The target, 8-oxo-dGTP diphosphatase from Gammaproteobacteria: MTKRVHVAVGVIYRQGQFFLTKRLANAHQGGKWEFPGGKVEDNETVHQALHRELQEEIAIDTLAMQPLIEISHDYVDKQVLLEVFLVDQFAGEPTAQEGQQQGWFSADQLSEIDFPKANDAIVAKIIDKGL

The starting binder, a nanobody (VHH): QVQLVETGGGLVQPGGSLRLSCTASGYTDGIYSMNWVRQAPGKGLEWLSGINTFGDNGYYVDSVKGRFTISRDNAKNTLYLQMNSLQPDDTAVYFCARYGLLGLRGAFVYWGQGTQVTVSS

A model of the two together, with the target as the first chain:
Amino acid sequence: MTKRVHVAVGVIYRQGQFFLTKRLANAHQGGKWEFPGGKVEDNETVHQALHRELQEEIAIDTLAMQPLIEISHDYVDKQVLLEVFLVDQFAGEPTAQEGQQQGWFSADQLSEIDFPKANDAIVAKIIDKGL
Amino acid sequence: QVQLVETGGGLVQPGGSLRLSCTASGYTDGIYSMNWVRQAPGKGLEWLSGINTFGDNGYYVDSVKGRFTISRDNAKNTLYLQMNSLQPDDTAVYFCARYGLLGLRGAFVYWGQGTQVTVSS
Repeated sequence: MTKRVHVAVGVIYRQGQFFLTKRLANAHQGGKWEFPGGKVEDNETVHQALHRELQEEIAIDTLAMQPLIEISHDYVDKQVLLEVFLVDQFAGEPTAQEGQQQGWFSADQLSEIDFPKANDAIVAKIIDKGL
Repeated sequence: QVQLVETGGGLVQPGGSLRLSCTASGYTDGIYSMNWVRQAPGKGLEWLSGINTFGDNGYYVDSVKGRFTISRDNAKNTLYLQMNSLQPDDTAVYFCARYGLLGLRGAFVYWGQGTQVTVSS
């Protein structure tokens, strides 16, 4: 039985820039920049998970979320589904809540970041939409 | 496309209460905040209140804080505004409104037809 891991990912957009946090050095794939998000829990929709994760991780209140891209990756022992949403309207100032480095990056700067491989498709989609 | 329809307006005495509803229908490509905006006779548009995607936080202009309560029911695609302690200067047409794609443009794209609220003795 192959388990499917379902992850909600937020592309936080403001005025041509995208908000990222840098994984803590002791975390899985530590030291890499990432889009905020997290696993969808059993009793919530992917939209509810994203809303919750963005409040917890970066202290923002979502005011819009639109589908951007869906990414599936098959590993030996699991399948991972990333559902990625554009969040171009929010309240509060995005601020990493767990001591991570944070920053705003242009689309061009995103192309230069060493992301986990699954996230390359997100950057490609951002560029394709001309954001 | 998205259609917004307001109901619940009417004539009420000063100090009275009304509850406005806004029902959304049609295709939408995501989940969005919803807003109440009013236009008093001879005046411009005034944003009153907005609510986040899931209704756990509402935002208000100072003049209505404590008197107005925004809420939503996503299962019914309906936005509400509970208005208490109404005064004559609350007389206006009340609209629900929503931003469009890439809300960075700062303008509401979708509007209802409006519902008249009149506060008078």

The site centred on target residues D61 to Q66, a loop running into a strand. It was flanked by a target helix bearing H47, Q48, H51 and Q55, and by the target loop from D88 to A91. The nanobody's CDR1 and CDR2 formed backbone hydrogen bonds with the central stretch, while CDR3 lay near target D88 and Q89.

All structures and effects on binding described here were computed, not measured. Numbering is sequential along each chain rather than by an antibody scheme. Every replacement was made in the binder, and each round was compared with the template, the best design up to that point.

## Round 1: T53Q

T53, in CDR2, hydrogen-bonded to target H51 and T62 and rested against target L63 and A64. Its replacement by glutamine was predicted to impair binding severely. The variant could not be placed reliably on the target and was dropped. The longer polar side chain probably did not fit where the two backbones ran so close.

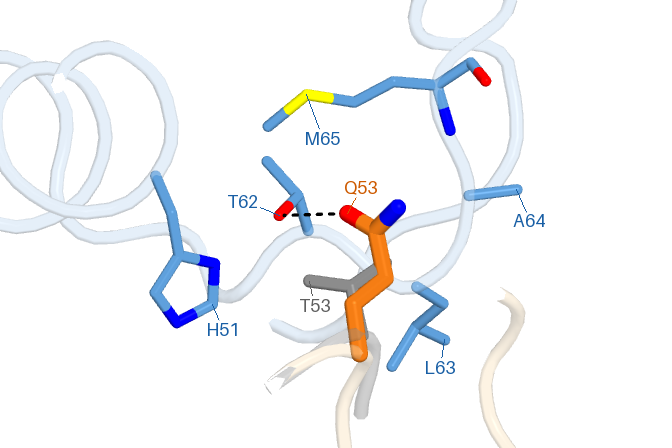
T53Q, with the old side chain in gray, the new one in orange, and target H51 and T62 to M65 in blue. Throughout, dashed lines are the polar contacts of just the one model drawn; the text follows the consensus of the predictions, so the two can differ.

## Round 2: L101S

In CDR3, L101 only grazed target Q66 and D88. With serine in its place the modelled interface improved, and L101S entered the template. Serine touched the same residues just as lightly, so the contacts did not explain the gain. Leucine may have been poorly suited to these polar surroundings.

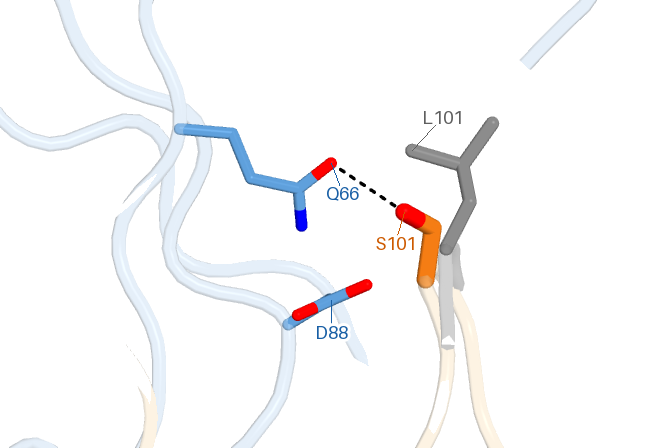
L101S beside target Q66 and D88.

## Round 3: I31L

I31, in CDR1, leaned on target H47 and paired its backbone with that of target M65. The change to leucine was expected to reduce affinity and was not kept. Leucine preserved both interactions and also pressed against target M65, but hydrogen bonds from binder S33 to target L63 and from binder T53 to target H51 were lost. Moving the side-chain branch may have displaced the neighbouring residues.

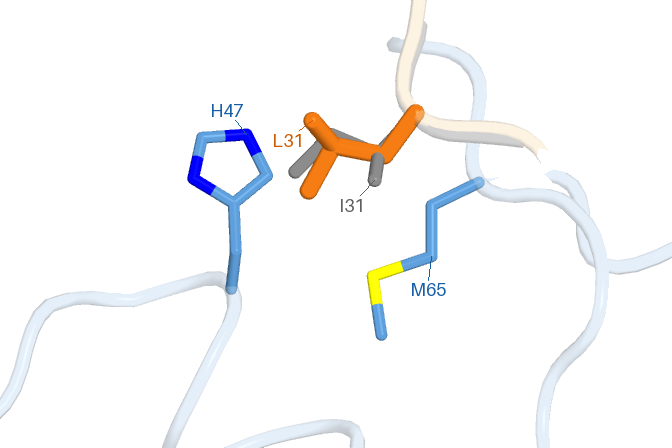
I31L with target H47 and M65.

## Round 4: F54P and Y59D

Both replacements fell in CDR2, where F54 covered target H47, Q48 and H51, and Y59 hydrogen-bonded to target D61. The modelled interface deteriorated sharply, and the template stood. No dependable binding geometry emerged. Proline could have strained the loop, and aspartate could have repelled target D61, but the two effects were not separated.

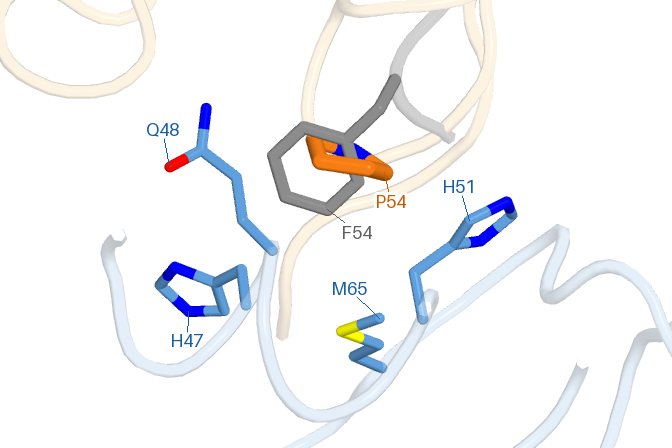
F54P with target H47, Q48, H51 and M65.

## Round 5: S101R

S101 lay at the fringe of target Q66 and D88. Arginine there left predicted binding about the same, so serine stayed. The long side chain settled against target Q66 without forming a salt bridge to target D88. The position apparently had room for polar residues of very different sizes.

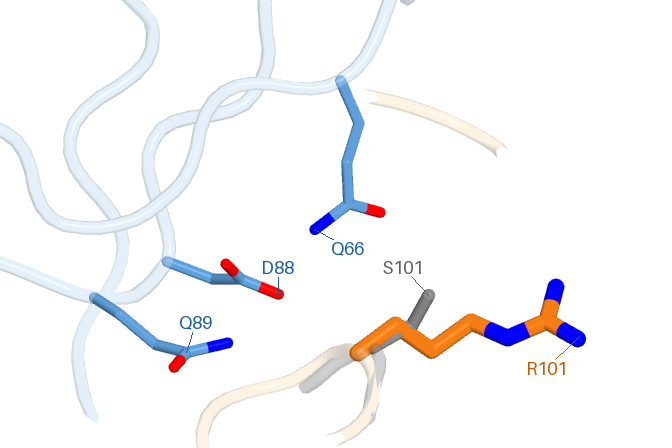
S101R near target Q66, D88 and Q89.

## Round 6: D29Q, F54T, S101K and L102V

D29 skimmed target M65 to P67, F54 lay on the target helix, S101 made only marginal contact, and L102 formed a backbone hydrogen bond to target D88. Together the replacements were expected to reduce affinity greatly, and none was retained. The complex was too uncertain to interpret. Losing hydrophobic cover at position 54 was one possible cause among several.

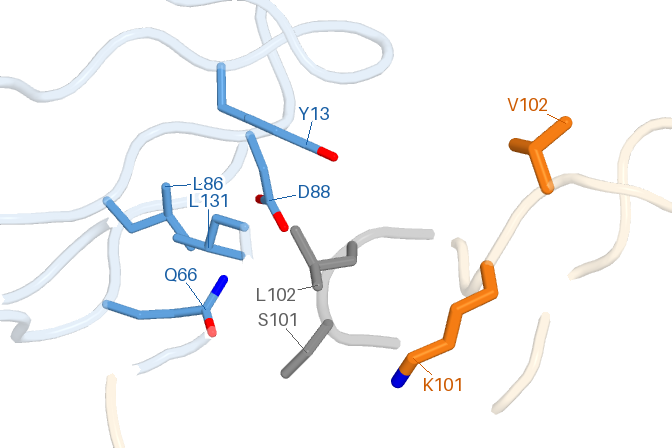
S101K and L102V, laid onto the earlier design's pose, with target Y13, Q66, L86, D88 and L131.

## Round 7: S33A, F54V, L102H and R105I

S33 bonded to the backbone of target L63 through both its hydroxyl and its own backbone. F54 covered target H47, Q48 and H51, L102 had its backbone bond to target D88, and R105 had no lasting partner. The set was predicted to improve binding, and all four replacements joined the template.

A33 kept the backbone pairing, V54 still met target Q48 and H51, H102 brushed target D88 and Q89, and I105 remained free. Target H51 exchanged its hydrogen bond with binder T53 for one with binder N52, and binder D56 lost its bond to target Q55. No single replacement could be credited, but neither the serine hydroxyl nor the phenyl ring seemed essential.

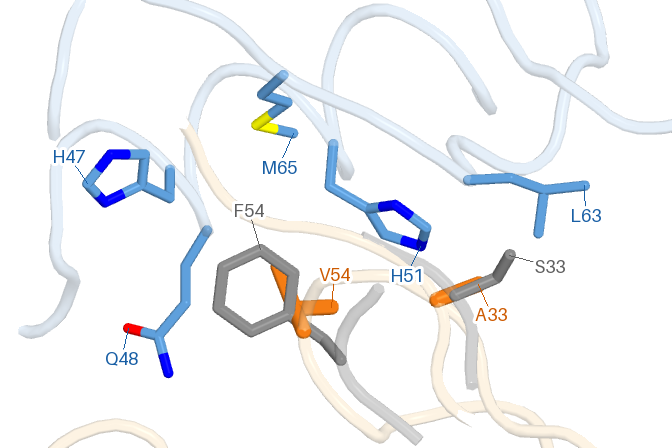
F54V and S33A with target H47, Q48, H51, L63 and M65.

## Round 8: Y32F, T53I, S101V and L104G

Y32 rested on target A64 and Q66, T53 hydrogen-bonded to target T62, S101 sat at the rim, and L104 lay against target Q89. The modelled interface was essentially as good as before, and the template was kept.

F32 preserved the ring's contacts. I53 gave up the hydroxyl's bonds but reached target M65, and V101 met target Q66. G104 made no lasting contact, and binder N52 parted from target H51. Gains and losses may have cancelled.

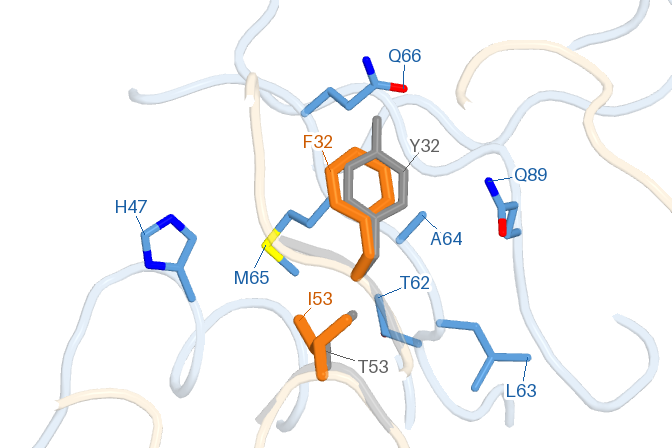
T53I and Y32F with target H47, T62 to Q66, and Q89.

## Round 9: Y99L

Y99, in CDR3, made only glancing contact with target Q89. Leucine was expected to leave affinity about unchanged and was not adopted. Its contact was equally faint, suggesting that the aromatic ring and hydroxyl had contributed little.

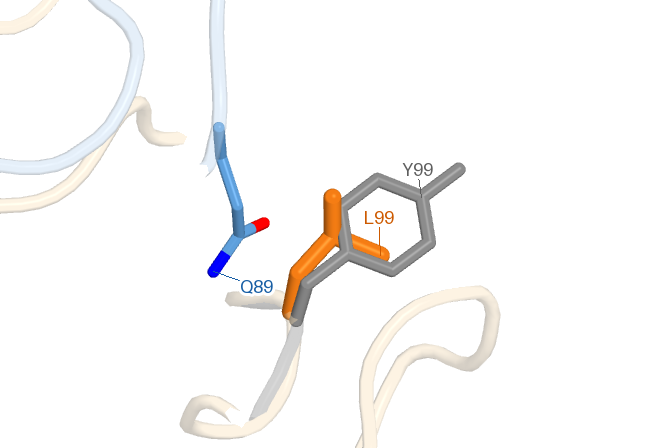
Y99L beside target Q89.

## Round 10: I31L and S101N

I31 still engaged target H47 and M65, while S101 grazed target Q66, D88 and Q89. The pair was predicted to impair binding and was set aside. L31 kept the old contacts and N101 added a backbone hydrogen bond to target Q66, but binder N52 no longer lay against target H51. Given round 3, leucine was the likelier cause.

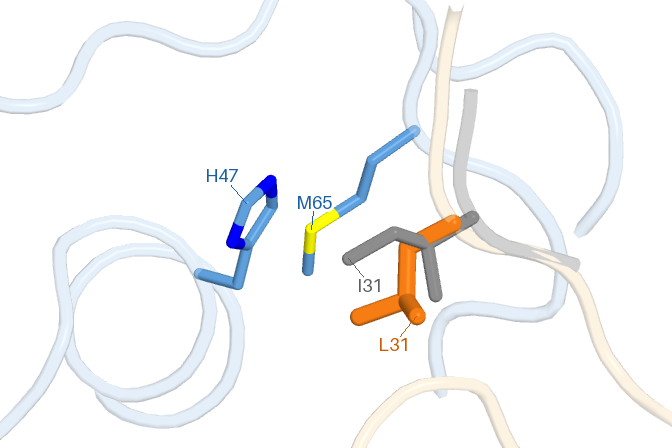
I31L next to target H47 and M65.

## Round 11: T53I and Y99A

T53 lay along target T62 to A64, its hydroxyl bonded to target T62, and Y99 scarcely reached target Q89. With both replaced, the modelled interface improved, and this variant became the template.

I53 kept the backbone pairing and extended its nonpolar contact to target M65, although binder N52 lost hold of target H51. In CDR3, H102 gained a hydrogen bond to target D88, G103 gained a backbone bond to target Q89, and I105 settled on target L63. These gains had not accompanied T53I in round 8, so the small alanine may have let CDR3 draw closer.

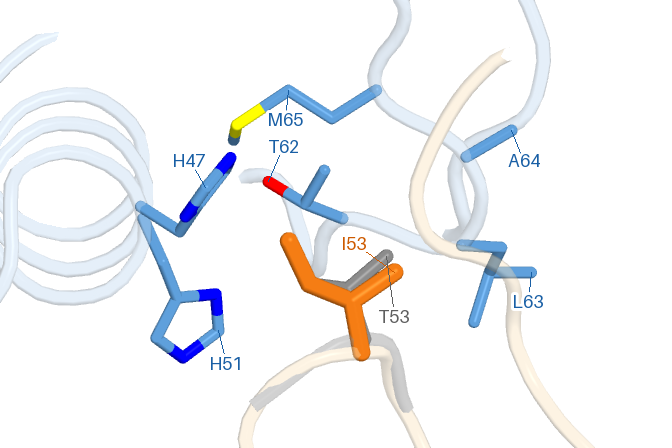
T53I with target H47, H51 and T62 to M65.

## Round 12: A107E

A107, in CDR3, had no persistent contact with the target. Glutamate made no appreciable difference to predicted binding, and alanine remained. The new side chain found no partner either, presumably leaving its charge in solvent.

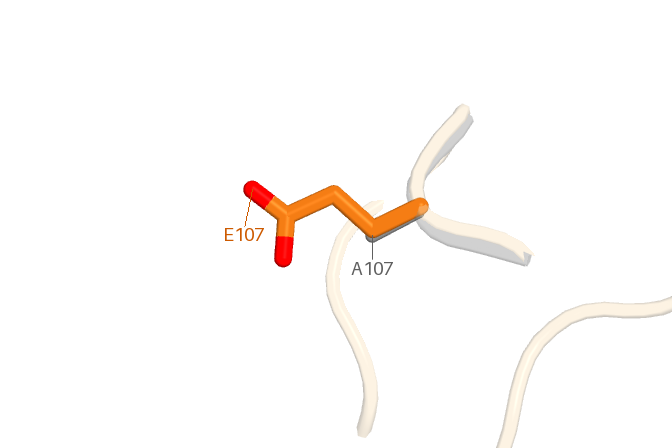
A107E, with no target residue near enough to be drawn.

## Round 13: N52Q

N52, in CDR2, sat against target D61 and hydrogen-bonded to it. Lengthening it to glutamine was expected to reduce affinity markedly, so asparagine stayed. Q52 touched target H51 and D61 but lacked the hydrogen bond. Binder I53 also lost its backbone pairing with target T62, and binder D56 separated from target H51. One extra methylene apparently sufficed to push CDR2 out of alignment.

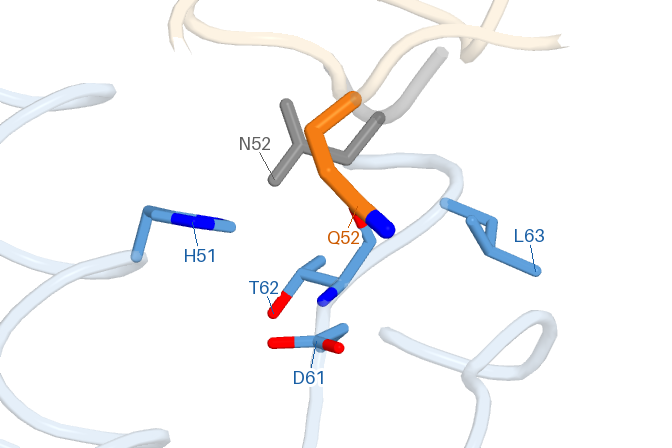
N52Q with target H51, D61, T62 and L63.

## Round 14: I53T, V54F, S101L and H102L

These replacements restored starting residues. I53 had spanned target T62 to M65, V54 had met target Q48 and H51, S101 had brushed target Q66, and H102 had bonded to target D88. The modelled interface deteriorated, and the template was unchanged.

T53 recovered its hydrogen bonds but left target M65. F54 regained target H47, L101 met target Q66, and L102 reached target Y13, D88 and L131. However, binder G103 lost its bond to target Q89, and binder I105 left target F90. The seating of CDR3 may have mattered more than the added contacts.

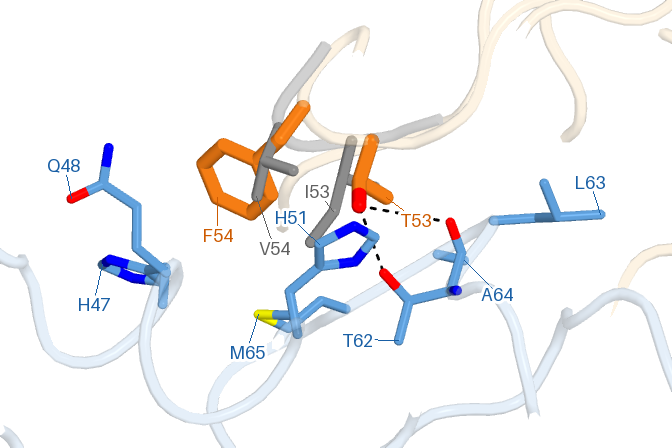
I53T and V54F with target H47, Q48, H51 and T62 to M65.

## Round 15: V54Q and A99Y

V54 rested on target Q48 and H51, and A99 lay just within reach of target Q89. The combination was predicted to impair binding and was discarded. Both new residues kept the same neighbours, yet the CDR3 contacts gained in round 11 disappeared. This supported the idea that bulk at position 99 held the loop away, although a cost from V54Q could not be excluded.

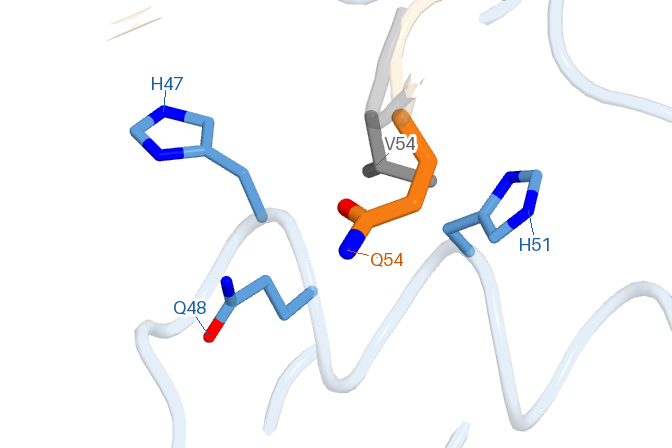
V54Q with target H47, Q48 and H51.

## Round 16: D29L, A33F, D56L and H102Y

D29 skimmed target Q66 and P67, A33 paired with target L63, D56 hydrogen-bonded to target H51 while lying near the like-charged target D61, and H102 bonded to target D88. A large reduction in affinity was expected, and the variant went no further. No trustworthy arrangement of the complex was found. Phenylalanine may have crowded the backbone pairing, and leucine could not supply the hydrogen bond at position 56, but neither was tested alone.

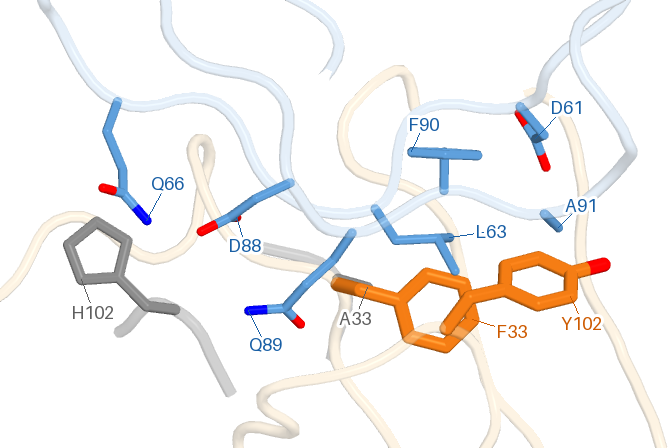
H102Y and A33F, laid onto the earlier design's pose, with target D61, L63, Q66 and D88 to A91.

## Round 17: G30R

G30, in CDR1, passed lightly over target M65, Q66 and P67. Arginine was predicted to impair binding greatly, and glycine was retained. R30 did form a hydrogen bond to target Q66 and a salt bridge with target D88. However, binder Y32 lost its hydrogen bond and packing with target Q66, and binder D56 lost its packing against target H51. Arginine seemed to win its contacts at the expense of better ones.

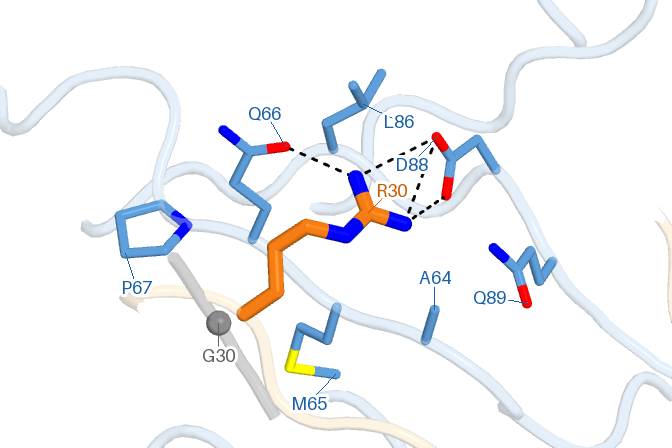
G30R with target A64 to P67, L86, D88 and Q89.

## Round 18: G30A and Y32V

G30 made only its faint contacts, whereas Y32 lay on target A64 and Q66 and hydrogen-bonded to the latter. The modelled interface deteriorated substantially, and neither replacement was kept. A30 pressed on target Q66, V32 reached only target A64, and binder G103 lost its bond to target Q89. As in round 17, binder D29 came to rest on target P67, suggesting that a side chain at position 30 shifted CDR1. Loss of the ring may have added to the cost.

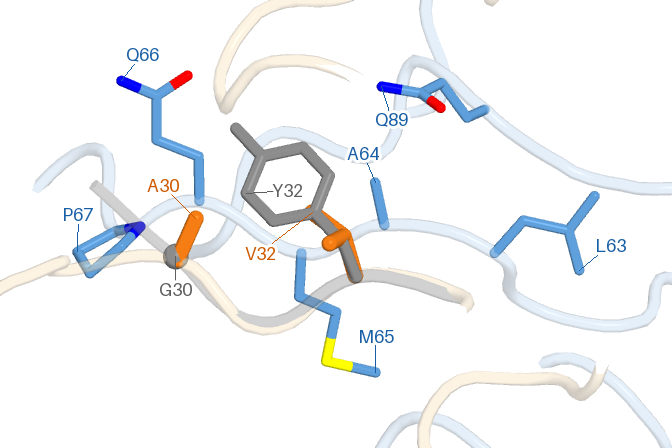
Y32V and G30A with target L63 to P67 and Q89.

## The resulting design

The best design overall was the template from round 11: QVQLVETGGGLVQPGGSLRLSCTASGYTDGIYAMNWVRQAPGKGLEWLSGINIVGDNGYYVDSVKGRFTISRDNAKNTLYLQMNSLQPDDTAVYFCARAGSHGLIGAFVYWGQGTQVTVSS

It carried S33A, T53I, F54V, Y99A, L101S, L102H and R105I. Its interface was modelled with confidence, and it was predicted to bind far better than the starting nanobody.

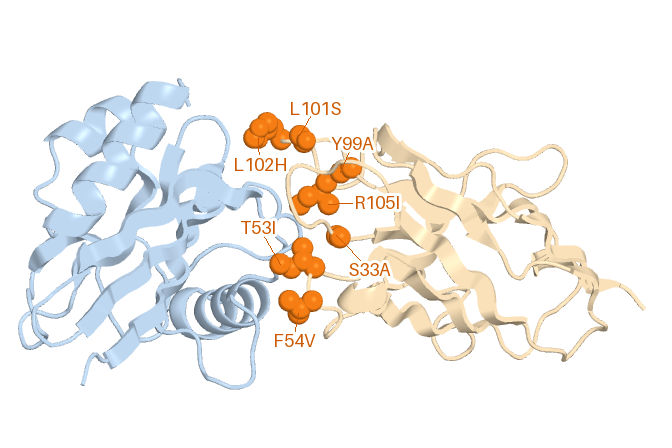
The final complex, with the target in pale blue, the binder in pale orange and the side chains that differ from the start as orange spheres.

## What the target asked of a binder

The predictions favored a binder whose backbone at positions 31, 33 and 53 paired with target M65, L63 and T62, respectively. The preferred side chains were isoleucine over leucine at 31, a small residue at 33, and a β-branched one at 53, where the best design had isoleucine. Glycine at 30 and an aromatic ring at 32 suited the surface around target Q66, and valine at 54 sufficed against the target helix.

Polar recognition rested on binder N52, N57 and Y59 around target D61, and on binder D56 at target H51. In CDR3 the favored combination had alanine at 99 and serine at 101, with H102 bonding to target D88, the backbones of G100 and G103 bonding to target Q89, and hydrophobic I105 covering target L63, Q89 and F90.

The predictions argued most clearly against glutamine at binder positions 52 or 53 and arginine at 30. Combinations that put bulk at 33, removed the ring at 32, or placed proline or a polar residue at 54 also fared poorly. Added contacts, even a salt bridge, were not enough when they disturbed the close fit along the target's central stretch.